# Designing a nanobody against a YCII-related protein

The target is a YCII-related domain-containing protein from Alphaproteobacteria.

Target sequence: MLFVIYGIDKPDSPIRNRLIDQHRAHMDAGPIPVVASGPLMDDQGEQMVGSIIIVDCENRRTVDQVMVDEPFNVAGLYESLTINRWHQRVGKTWGASRKRVSVKLA

Starting nanobody, numbered sequentially along the chain: EVQLVESGGGLVQPGGSLRLSCTTSTSIFSISAMGWYRQAPGKQRELVASITRRGITYYADSMKGRFTISRDNARNTVFLEMNNLTTEDTAVYYCNAVLPDESGRFRRYWGQGTQVTVSS

Every structure and effect on binding described here comes from computation, not experiment.

## CDR2 and its neighboring loops

What happens with T52S and R54K, two conservative substitutions in the binder's CDR2?

Result: Computed binding goes up, and this design becomes the running best. Ser52 rests against target Asp69 and Val74 as threonine did, while Lys54, like arginine, only grazes Asp69. These contacts do not explain the gain.

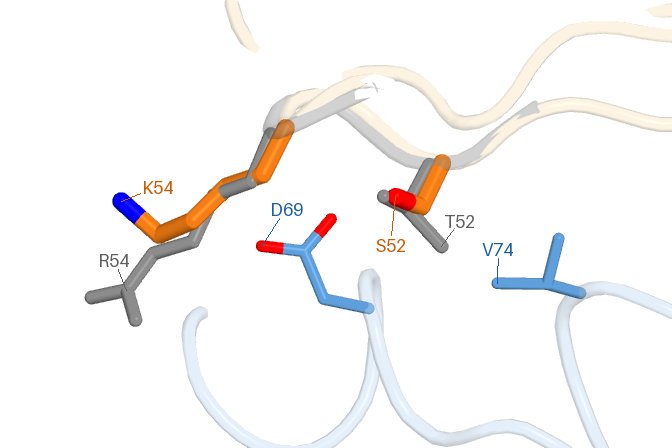
T52S and R54K beside target Asp69 and Val74, with old side chains gray, new ones orange and target residues blue. Throughout, dashed lines are the polar contacts of just the one model drawn; the description keeps to bonds found in a majority of the models.

How does R53E in CDR2 fare with R105I in CDR3?

Result: Predicted affinity falls sharply, so neither is kept. Binder Arg53 forms a salt bridge with target Asp69, hydrogen-bonds to the Gln65 backbone and lies against Val68. Glu53 retains only its backbone hydrogen bond to Asp69 and puts two negative charges together. Repulsion is a likely cause, though Ile105 also loosens the contact with target Thr82.

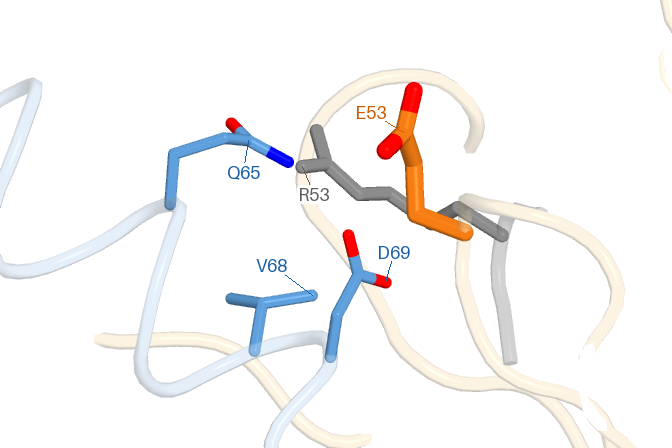
R53E with target Gln65, Val68 and Asp69.

## CDR3 and CDR1

What does removing a CDR3 charge through E102S do?

Result: Computed binding is about the same, and the running best stands. Neither side chain makes a lasting contact with the target, which probably explains the indifference.

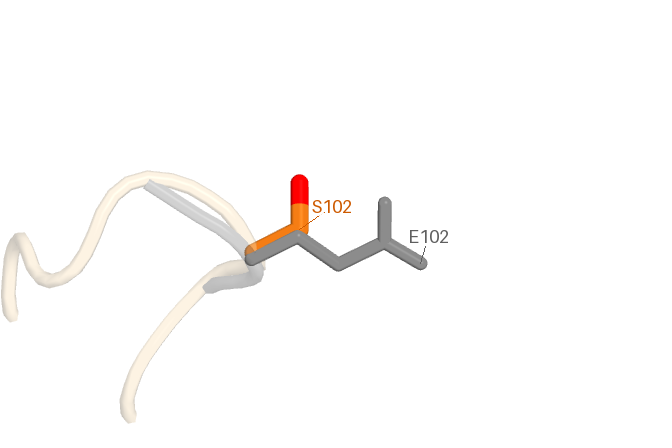
E102S, with no target residue near enough to draw.

What about S30R in CDR1 with V98I in CDR3?

Result: The predicted effect is roughly neutral, and the pair is dropped. Binder position 30 has no stable contact either way. Ile98 settles against target Asn73 and Val74, whereas valine only brushes Val68 and Asn73, but the design shows no net benefit.

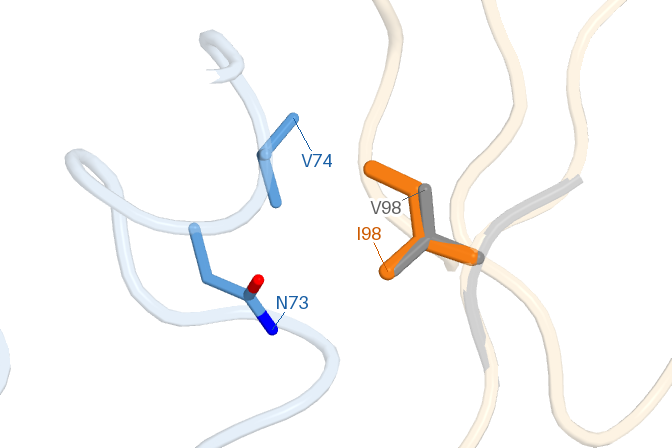
V98I with target Asn73 and Val74.

How does the binder respond to S32D in CDR1 and P100Q in CDR3?

Result: Predicted binding is far weaker, and both are discarded. In the running best, Ser32 skims target Val68 and Pro100 leans on target Asp64. The variant cannot be placed reliably, so its contacts are unknown. A charge near hydrophobic Val68 or the loss of proline's loop rigidity could be responsible.

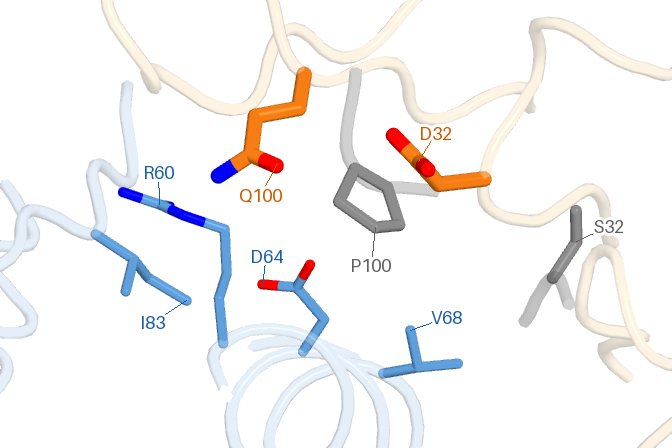
P100Q and S32D with target Arg60, Asp64, Val68 and Ile83.

## Around target Asn73 to Ala75

What follows from Y58L in CDR2?

Result: Computed binding goes down, so Tyr58 stays. Its ring covers a nonpolar patch of target Leu19, Pro71, Val74 and Ala75, of which leucine reaches only Leu19 and Ala75. Binder Ser50 also loses its hydrogen bond to the Val74 backbone. New contacts, from binder Tyr37 to target Ala75 and binder Pro100 to target Val68, apparently cannot compensate.

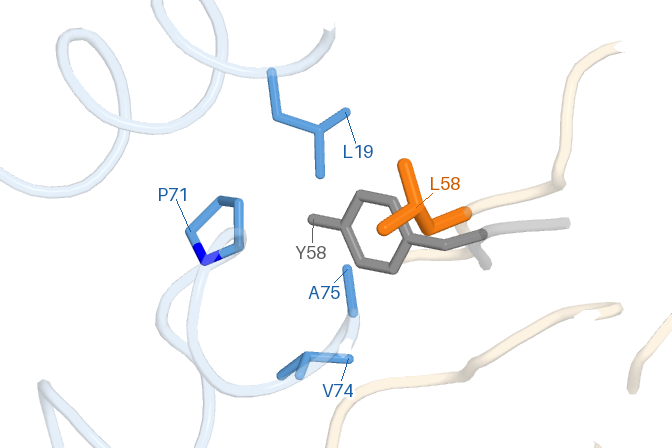
Y58L with target Leu19, Pro71, Val74 and Ala75.

What if S50V in CDR2 accompanies F106K in CDR3?

Result: The predicted effect is strongly negative, and neither is retained. No dependable complex emerges. Valine lacks the hydroxyl that lets Ser50 bond to the target's Val74 backbone, and lysine brings a charge where Phe106 nestles among hydrophobic target Met67, Val68, Leu81 and Ile83. Either change could account for the loss.

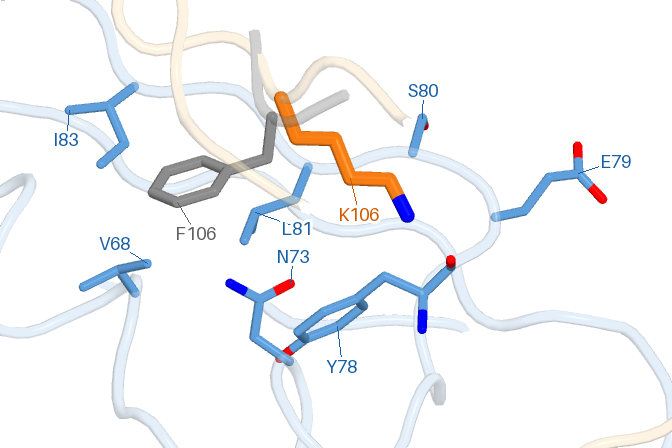
F106K, overlaid on the earlier design's pose, with target residues including Val68, Asn73, Leu81 and Ile83.

How do T57A in CDR2 and R108H in CDR3 perform?

Result: Predicted affinity rises, and both join the running best. Binder position 57 has no steady contact before or after. Arg108 hydrogen-bonds to the target's Asn73 backbone but sits near positively charged target Lys10; His108 does neither. Relief of repulsion may outweigh the lost bond, although the substitutions are not tested separately.

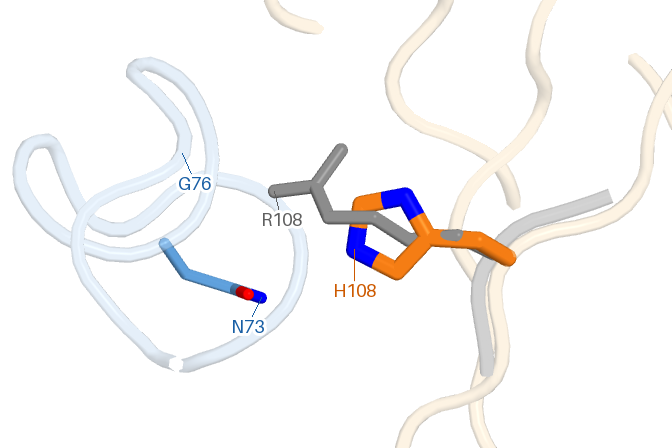
R108H with target Asn73 and Gly76.

## CDR2 and the target's strand edge

What comes of S52Y in CDR2 with S103M in CDR3?

Result: Computed binding goes down steeply, and both serines stay. Ser52 fits against target Asp69 and Val74, while Ser103 only brushes target Ile83 and Asn84. The variant has no trustworthy placement, so crowding by the bulky tyrosine is only a plausible explanation.

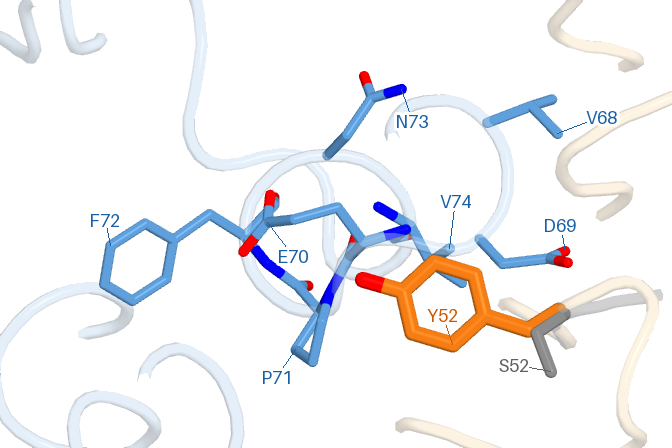
S52Y, overlaid on the earlier design's pose, with target residues Val68 through Val74.

What is the effect of pairing R53Q and Y58H in CDR2?

Result: Predicted binding is much weaker, leaving the running best unchanged. Gln53 keeps the backbone hydrogen bond to target Asp69 but loses the salt bridge and the bonds to Gln65. His58 holds target Leu19 and Ala75 while releasing Pro71 and Val74. Both losses probably contribute, despite added contacts elsewhere.

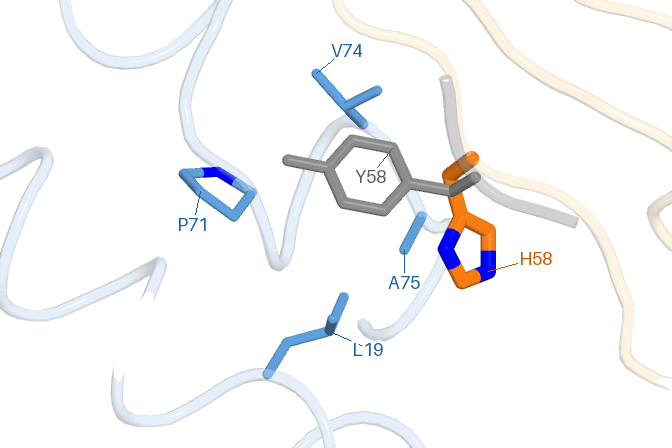
Y58H with target Leu19, Pro71, Val74 and Ala75.

What does adding a hydroxyl in CDR3 through F106Y do?

Result: Predicted affinity holds about level, and Phe106 stays. Tyr106 preserves packing with target Met67, Leu81 and Ile83 and the backbone pairing with Leu81. It gains a hydrogen bond to target Asp64 but loses contact with Val68, seemingly an even trade.

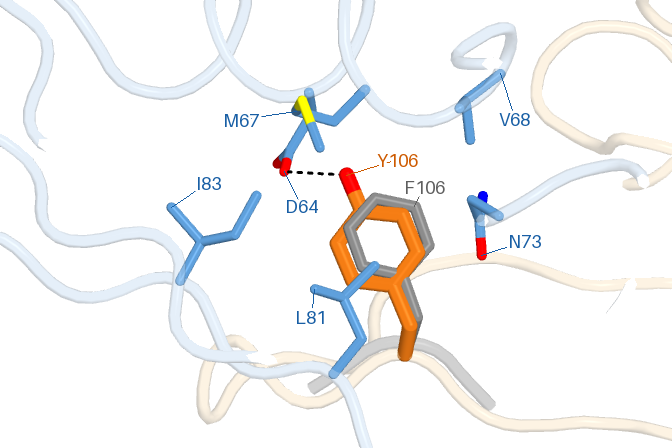
F106Y with target Asp64, Met67, Val68, Leu81 and Ile83.

And if F106Y comes with S103Y, also in CDR3?

Result: Computed binding again hardly moves, and neither is adopted. Tyr103 makes a backbone hydrogen bond to target Asn84. Tyr106 still bonds to target Asp64, this time keeping Val68 and losing Met67. Since position 103 accepts bulk, S52Y looks the likelier cause of the loss seen with S103M.

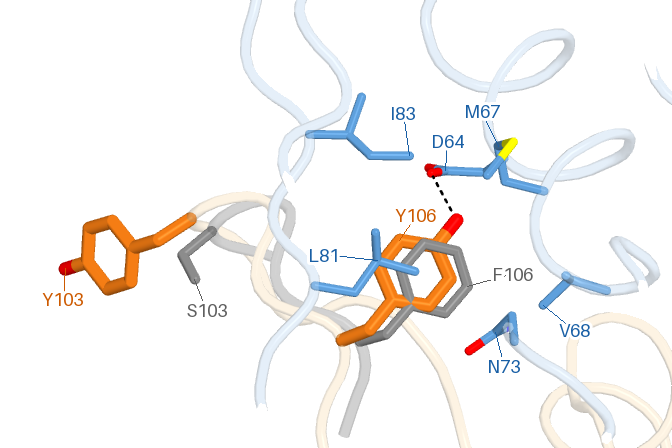
F106Y and S103Y with target Asp64, Met67, Val68, Leu81 and Ile83.

How does a design with R53N and Y58I in CDR2 compare?

Result: Predicted affinity falls a long way, and the design is set aside. Asn53 scarcely reaches target Gln65 and Asp69, giving up the salt bridge and hydrogen bonds. Ile58 contacts target Leu19 and Pro71 but not Val74 or Ala75. Reach seems to matter at both positions, though their shares cannot be separated.

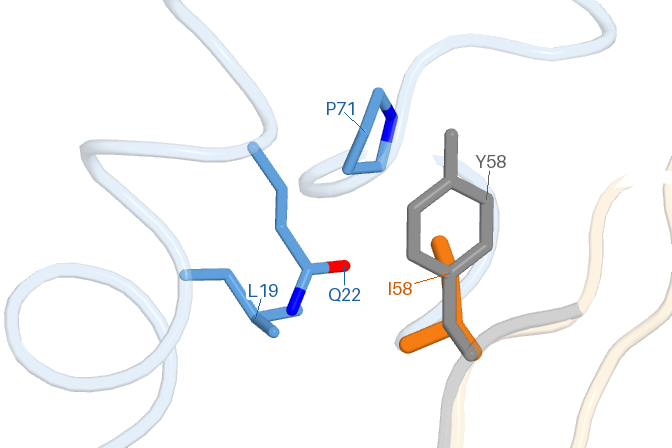
Y58I, with the old binder overlaid on the new pose, beside target Leu19, Gln22 and Pro71.

## The base of CDR3 and nearby CDR1

What happens with V98L alone in CDR3?

Result: The predicted effect is positive, and Leu98 enters the running best. Leucine sits against target Asn73, which valine only grazes, so its extra length may fill a gap. Isoleucine also reached Asn73 without a gain, perhaps because of its different branching or the accompanying S30R.

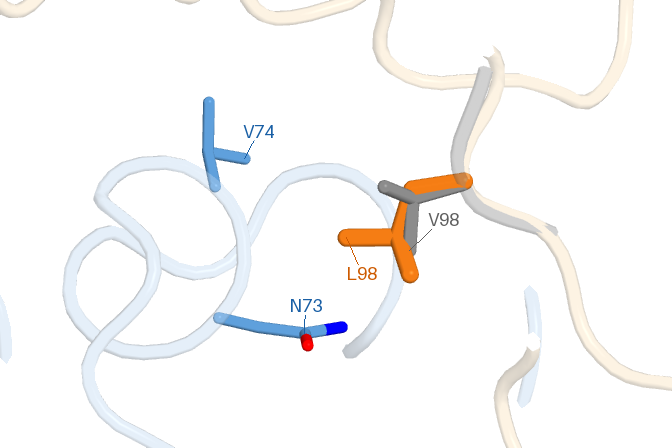
V98L with target Asn73 and Val74.

What about L98M at the same position?

Result: Predicted binding is essentially unchanged, so Leu98 remains. Methionine meets target Asn73 just as leucine does, suggesting that either has enough reach.

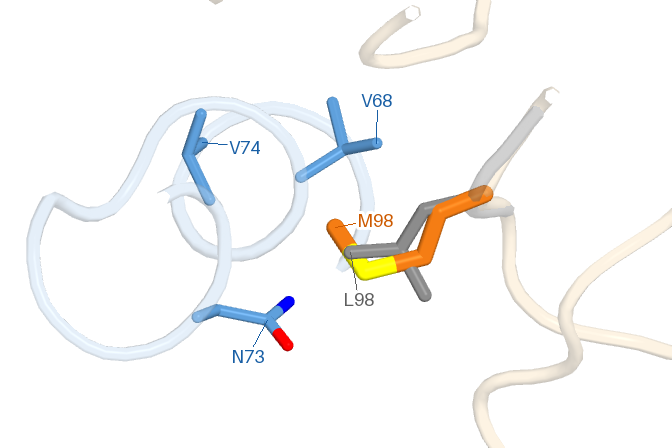
L98M with target Val68, Asn73 and Val74.

How do I31V in CDR1 and L99I in CDR3 fare?

Result: Computed binding goes down, and neither is kept. Val31 maintains a faint contact with target Val68, while Ile99 loses the one leucine had. Such marginal contacts do not readily explain the decline.

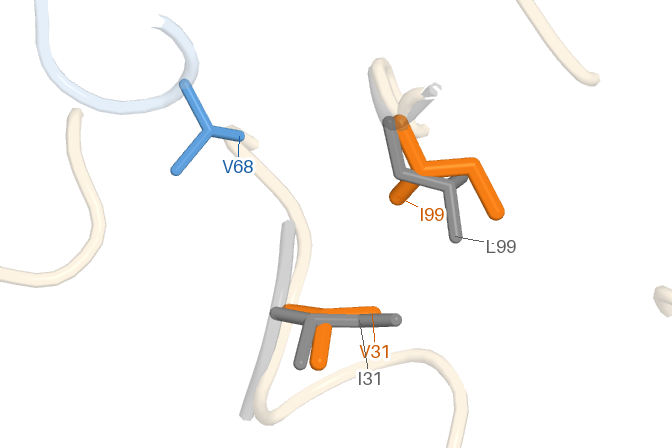
I31V and L99I with target Val68.

## The whole interface

The best design overall carries T52S, R54K, T57A, V98L and R108H. Its predicted binding is far stronger than the starting nanobody's, and its interface is modelled with confidence.

Final sequence: EVQLVESGGGLVQPGGSLRLSCTTSTSIFSISAMGWYRQAPGKQRELVASISRKGIAYYADSMKGRFTISRDNARNTVFLEMNNLTTEDTAVYYCNALLPDESGRFRHYWGQGTQVTVSS

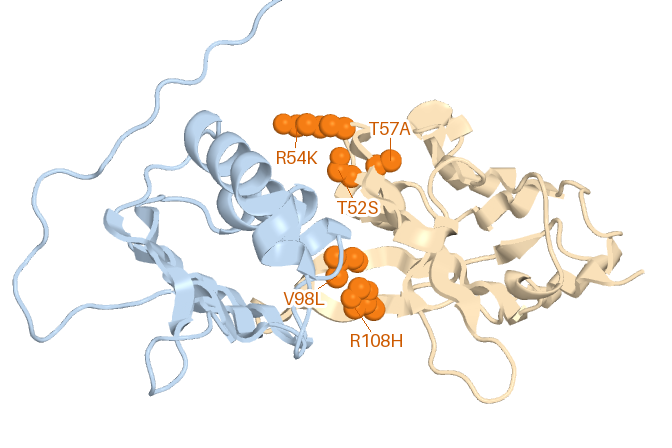
The final complex, with the target pale blue, the binder pale orange and side chains that differ from the start as orange spheres.

What does this target want from a binder?

The predictions favor three main binder anchors: a long, positive Arg53 at target Asp69; a broad Tyr58 ring across target Leu19, Pro71, Val74 and Ala75; and phenylalanine or tyrosine at 106 against target Leu81 and Ile83. Backbone bonds from binder Gly104 and Phe106 to that target strand support them, as does a salt bridge from binder Asp61 to target Arg18.

Around these anchors, the favored designs have small residues at binder positions 50 and 52, leucine or methionine at 98, and possibly no positive charge at 108. Positions 102 and 103 appear tolerant. The predictions argue against shrinking Tyr58 and, on the evidence of paired substitutions only, against replacing Arg53, adding bulk at 52, putting a charge at 106 or combining S32D with P100Q.